# Substitutions in a minibinder against a Chromatiaceae PBP domain-containing protein

Target, a PBP domain-containing protein from Chromatiaceae: MIVTPLLLPKRFFPTMARASWASRRPFRRILLCLAMTGGLAHGQEVIVNSDVHLDAIDRNFARLLITMRMPQWPDKRPVTVFVLPDNNPVHESFAKRVLEVYPYQLRRTWDRQVFSGTGQAPRQVANEQEMIERVSQTAGAVGYVSSPPDTDLVKVLEVEK

Starting minibinder, 71 residues: DPDSEDVFLVVFFAKKIIKILQKIYRFLMYIYDRAKKSGRDKAKLKRLKRIMDIIARLIDMLEDLLDELQQ

The binder's first helix lies against target Phe61, Met70 and Pro74. Its second presents acidic side chains to target Arg63, Arg69 and Arg112. All structures and binding effects here are computed, not measured, and may be mistaken.

## Trial 1: L66I/Q70R

In binder helix 2, Leu66 has no lasting contact and Gln70 grazes target Ser116 and Thr118. Is L66I/Q70R expected to hurt binding?

Prediction: No, it helps, and both substitutions carry forward. Ile66 meets target Thr118, and Arg70 hydrogen-bonds to the target's Ser116 backbone. Either could help anchor the helix end.

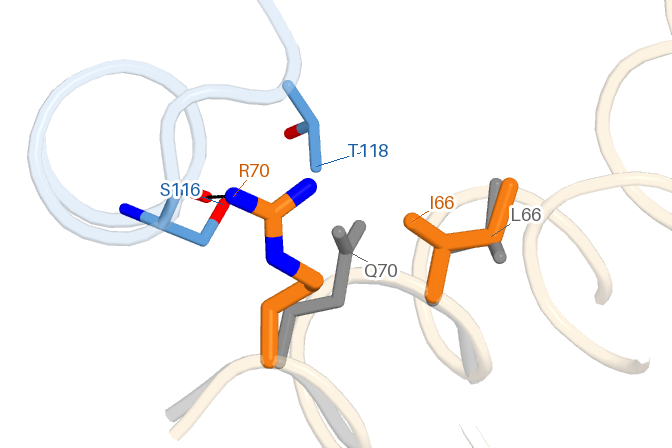
L66I/Q70R beside target Ser116 and Thr118, with old side chains gray, new ones orange and target residues blue. Dashes in these pictures mark polar contacts in a single prediction; some don't hold up in repeat predictions, and the text doesn't count them.

## Trial 2: Q22R/K36R

In binder helix 1, Gln22 hydrogen-bonds to the target's Arg69 backbone and touches its Met70 and Pro71. Binder Lys36 pairs with target Glu160. Is Q22R/K36R positive, negative or null for predicted affinity?

Prediction: Strongly negative, most likely. The arginines preserve those contacts, though binder Ile66 loses target Thr118. The contacts do not explain so large a drop.

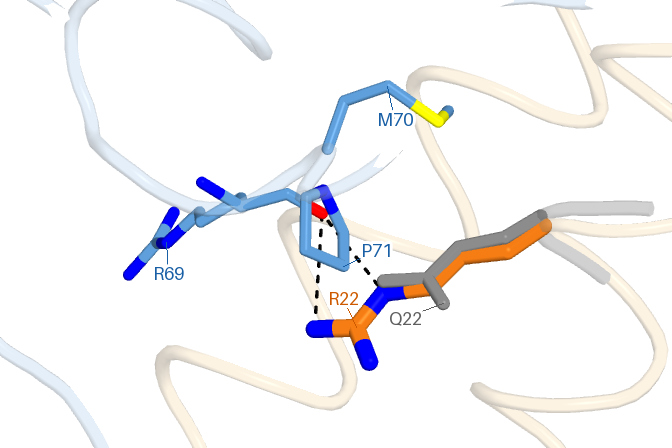
Q22R beside target Arg69, Met70 and Pro71.

## Trial 3: Q22P/K49Y

Binder Gln22 bonds to the target backbone, while Lys49, in helix 2, forms a salt bridge with target Asp58. What is the modelled effect of Q22P/K49Y on binding?

Prediction: Very negative. Both new residues touch the target, but the hydrogen bond and salt bridge disappear. Those losses may be responsible, and proline may also distort the helix.

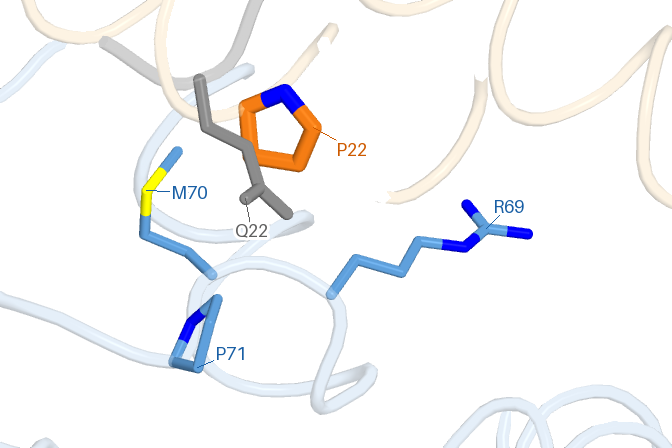
Q22P with target Arg69, Met70 and Pro71.

## Trial 4: A56E/D64K

In binder helix 2, Ala56 rests against target Asn60 and Asp64 pairs with target Arg69. Should we expect A56E/D64K to bind less well than the running best?

Prediction: Yes, far less well. No reliable bound arrangement emerges. Glutamate may crowd a tight spot, or lysine may repel the target's arginines.

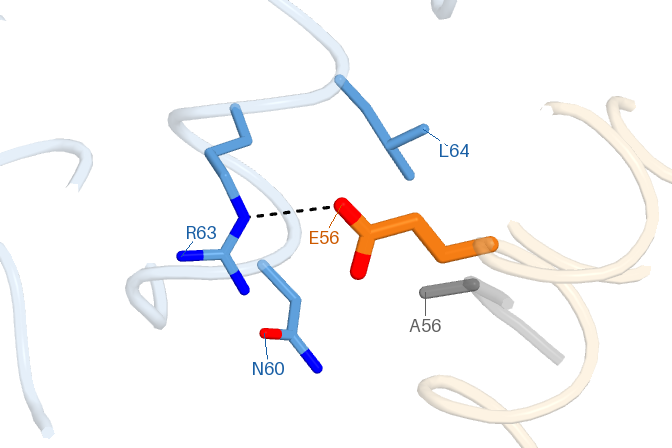
A56E near target Asn60, Arg63 and Leu64.

## Trial 5: D67A

Binder Asp67, in helix 2, touches target Arg112 and Gln113 and hydrogen-bonds to target Ser116 and Thr118. Does D67A hurt predicted binding?

Prediction: No, it helps, and joins the running best. Ala67 keeps only target Arg112, while binder Arg70 trades its backbone bond for contact with target Thr118. Stripping water from a carboxylate may cost more here than its hydrogen bonds repay, favoring a small, uncharged residue.

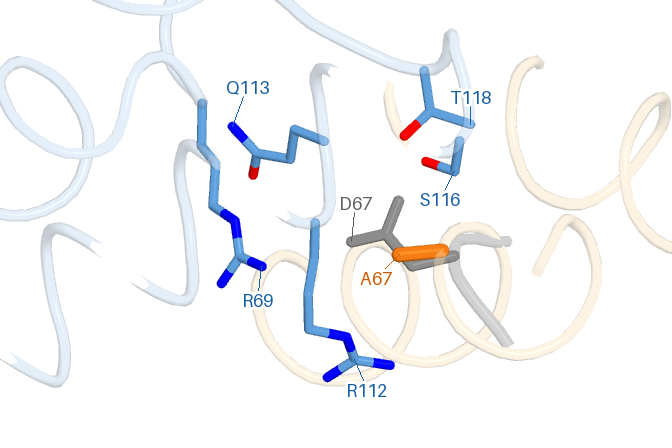
D67A among target Arg69, Arg112, Gln113, Ser116 and Thr118.

## Trial 6: Q22N/E68G

Binder Gln22 reaches the target's Arg69 backbone, and Glu68, in helix 2, pairs with target Arg112. How does Q22N/E68G rate for computed affinity?

Prediction: Strongly negative, most likely. The shorter Asn22 retains only target Met70, and Gly68 scarcely reaches target Arg112. Either lost polar interaction could matter, as could glycine's tendency to loosen helices.

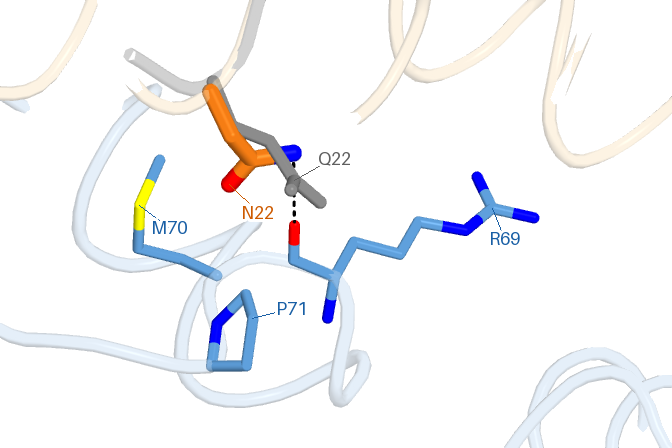
Q22N beside target Arg69, Met70 and Pro71.

## Trial 7: K36L/E63D

Binder Lys36 pairs with target Glu160, and Glu63, in helix 2, leans on target Arg69. In brief, what does K36L/E63D do to modelled binding?

Prediction: It weakens it greatly. Asp63 gains a salt bridge to target Arg69 and a hydrogen bond to target Gln113. However, Leu36 cannot pair with target Glu160, and binder Asp60 loses its bridge to target Arg63. The losses may outweigh the gains.

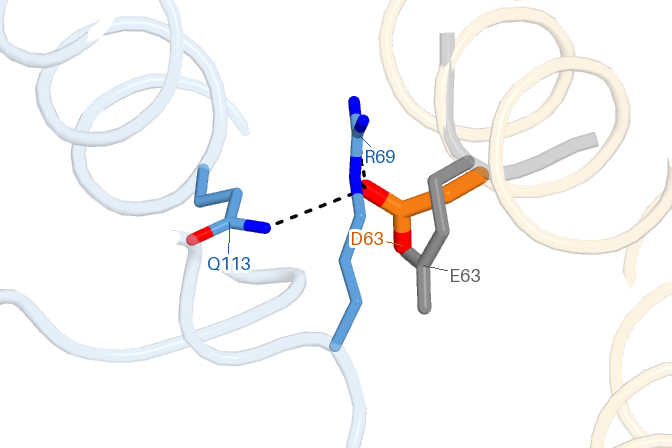
E63D with target Arg69 and Gln113.

## Trial 8: Q71D

The binder's terminal Gln71 lies against target Phe115. Would Q71D be expected to bind less well than the running best?

Prediction: Yes, less well. Asp71 exchanges that contact for a salt bridge with target Arg112, which may add little because binder Glu68 already pairs with that arginine.

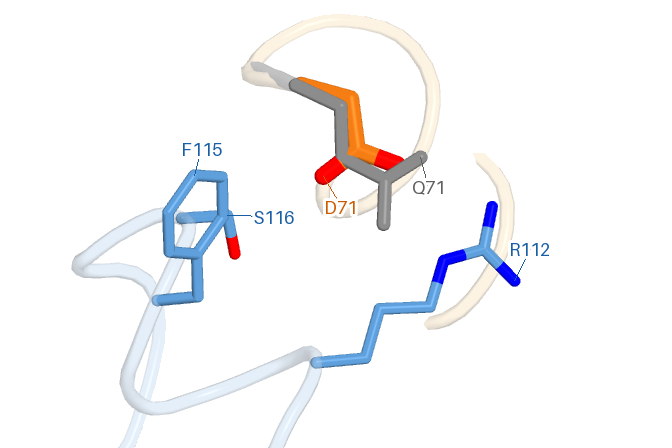
Q71D near target Arg112, Phe115 and Ser116.

## Trial 9: R26Y/I66Y

Binder Arg26, in helix 1, lies along target Met70, Gln72 and Pro74, hydrogen-bonding to the glutamine. Binder Ile66 touches target Thr118. Is R26Y/I66Y predicted to hurt binding?

Prediction: No, it is essentially neutral, and is not kept. Tyr26 adds target Phe61 and Trp73, and Tyr66 keeps target Thr118. Binder Gln22 loses target Pro71, possibly offsetting the extra packing.

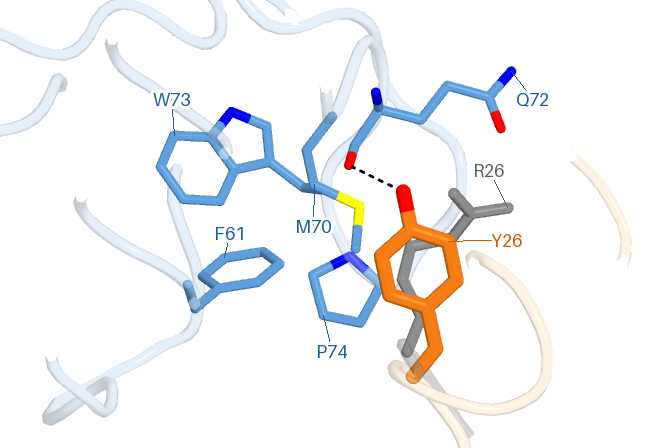
R26Y among target Phe61, Met70, Gln72, Trp73 and Pro74.

## Trial 10: M29F/D60E

Binder Met29, in helix 1, touches target Phe61 and Pro74. Binder Asp60, in helix 2, bridges target Arg63 and Arg69. Is M29F/D60E positive, negative or null for predicted affinity?

Prediction: Negative, most likely. Phe29 adds target Leu54 and Ile57, but Glu60 loses the bridge to target Arg69, and binder Tyr25 its hydrogen bond to target Asp58. The added bulk may displace neighboring contacts.

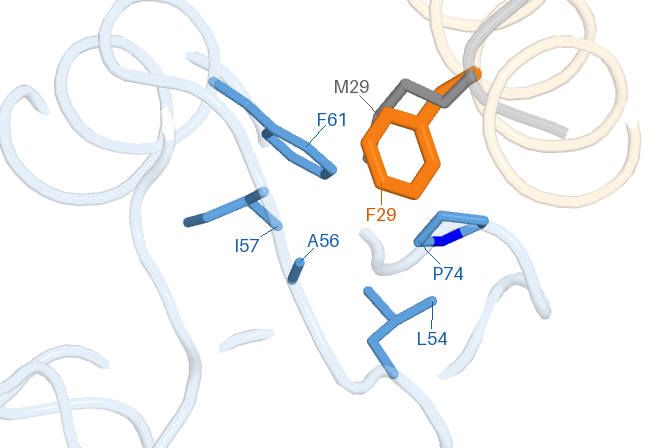
M29F among target Leu54, Ala56, Ile57, Phe61 and Pro74.

## Trial 11: S38A

Binder Ser38, in helix 1, makes no persistent target contact. What is the computed effect of S38A on binding?

Prediction: Neutral. Ala38 also stays clear of the target, which probably explains it. The running best stands.

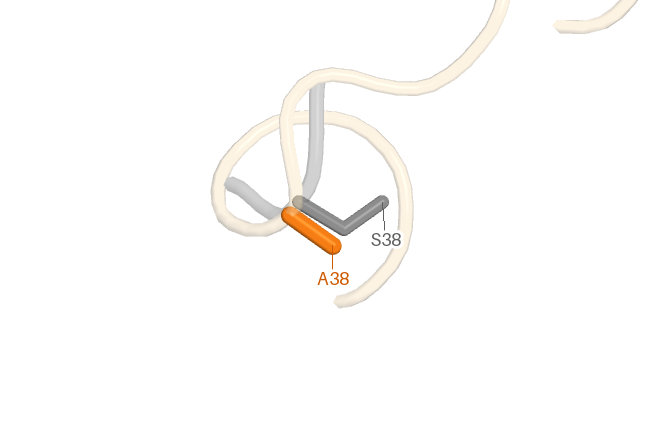
S38A, with no target residue near enough to draw.

## Trial 12: I59T/A67I

In binder helix 2, Ile59 meets target Leu64 and Ala67 meets target Arg112. Should I59T/A67I have weaker predicted binding than the running best?

Prediction: Yes, much weaker. Thr59 loses the leucine, and Ile67 adds target Phe115 and Ser116. The binder shifts, and its Gln22 loses its contacts. Lost hydrophobic packing at 59 or crowding at 67 could drive the shift.

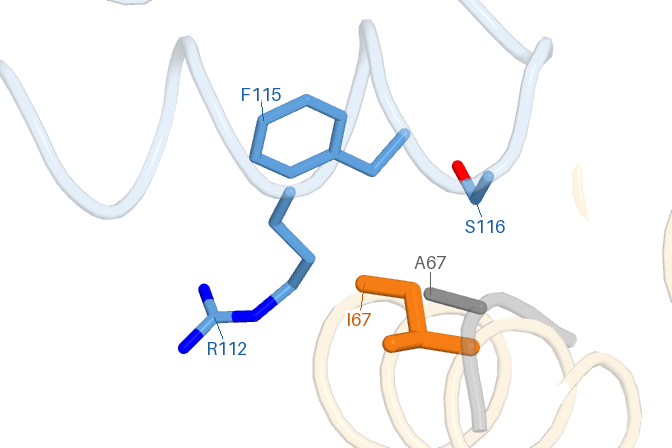
A67I near target Arg112, Phe115 and Ser116, with the old binder overlaid on the new pose.

## Trial 13: K36M/A56W

Binder Lys36 pairs with target Glu160, and binder Ala56 sits against target Asn60. Is K36M/A56W expected to hurt binding?

Prediction: Yes, binding suffers badly. The binder cannot be placed with confidence. Methionine removes the charge, and tryptophan may not fit where alanine does.

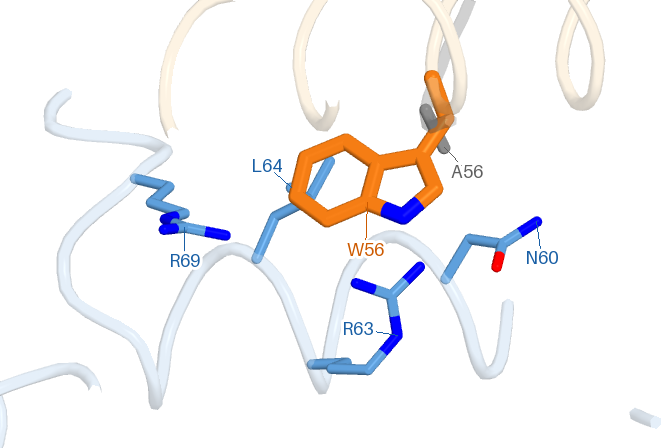
A56W overlaid on the earlier design's pose, near target Asn60, Arg63, Leu64 and Arg69.

## Trial 14: R26H/E63Y

Binder Arg26 contacts target Met70, Gln72 and Pro74, and binder Glu63 contacts target Arg69. How does R26H/E63Y rate for modelled affinity?

Prediction: Positive, most likely, and both substitutions carry forward. His26 adds target Phe61 and bonds to the target's Gln72 backbone, Tyr63 lies against target Arg69, and binder Arg70 regains its backbone bond. A compact ring may suit position 26, and aromatic rings often stack well on arginine, but neither contribution is isolated.

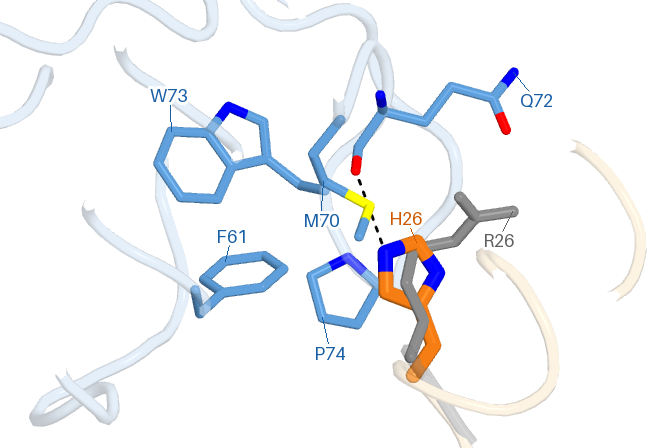
R26H among target Phe61, Met70, Gln72, Trp73 and Pro74.

## Trial 15: D60E/I66L

Binder Asp60 bridges target Arg63 and Arg69, and binder Ile66 touches target Thr118. What is the predicted effect of D60E/I66L on binding?

Prediction: Neutral, so the running best stands. Leu66 keeps target Thr118. Glu60 holds target Arg63 and swaps target Arg69 for Leu64, perhaps an even exchange.

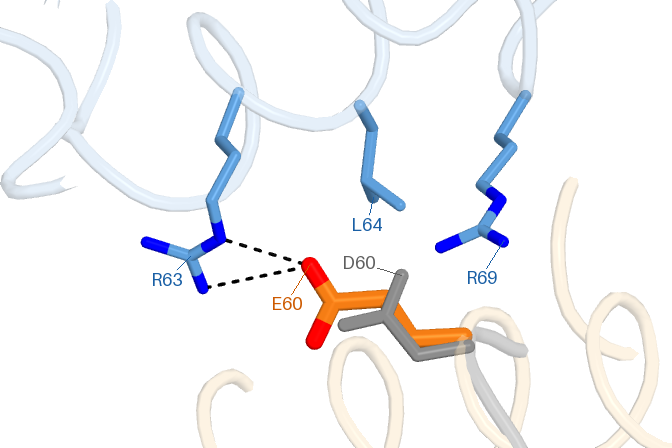
D60E beside target Arg63, Leu64 and Arg69.

## Trial 16: Y32G

Binder Tyr32, in helix 1, only brushes target Glu160. Would Y32G be expected to bind less well than the running best?

Prediction: No, about as well, and it is not kept. Gly32 has no lasting contact, so the ring probably contributes little to the interface.

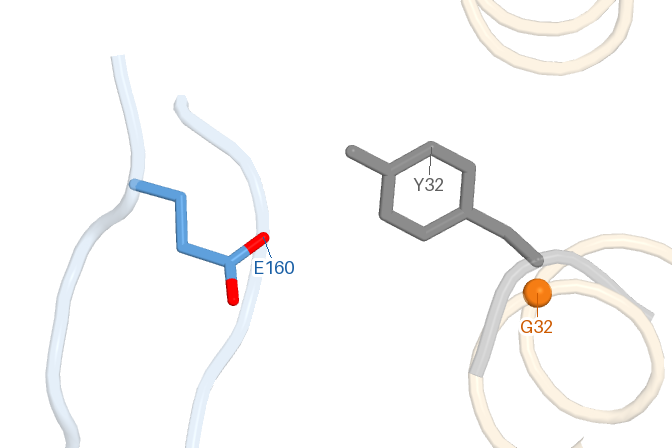
Y32G near target Glu160.

## The resulting design

The overall best comes from trial 14, carries R26H/E63Y/L66I/D67A/Q70R, and is predicted to bind far better than the start, with a confidently modelled interface.

Its sequence: DPDSEDVFLVVFFAKKIIKILQKIYHFLMYIYDRAKKSGRDKAKLKRLKRIMDIIARLIDMLYDLIAELRQ

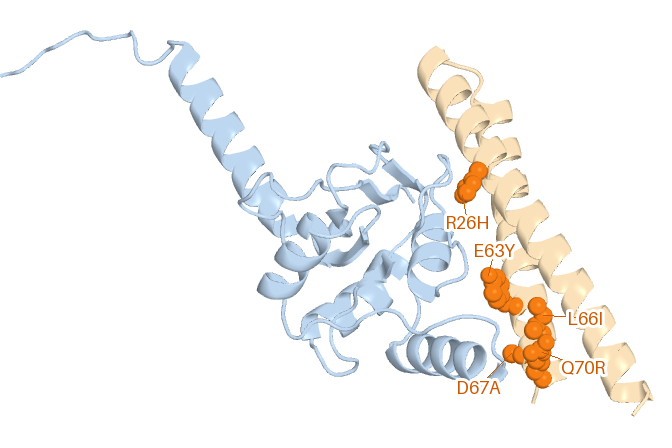
The final complex, with the target pale blue, the binder pale orange and side chains that differ from the start as orange spheres.

## What this target wants

On binder helix 1, the predictions favor Gln22 reaching the target's Arg69 backbone, Tyr25, His26 and Met29 covering the patch around target Phe61, and Lys36 opposite target Glu160.

On binder helix 2, they favor small residues at 56 and 67, hydrophobic Ile59 against target Leu64, and acids at 60, 64 and 68 facing the target's arginines. Binder Tyr63, Ile66 and Arg70 complete the surface, though position 66 appears tolerant.

The predictions argue against replacing binder Gln22 or Lys36, enlarging its Ala56 or Ala67, or making its Ile59 polar, although most of that evidence comes from paired substitutions. They also discourage adding acids simply because the site is basic: alanine is favored over aspartate at binder position 67, and glutamine over aspartate at 71.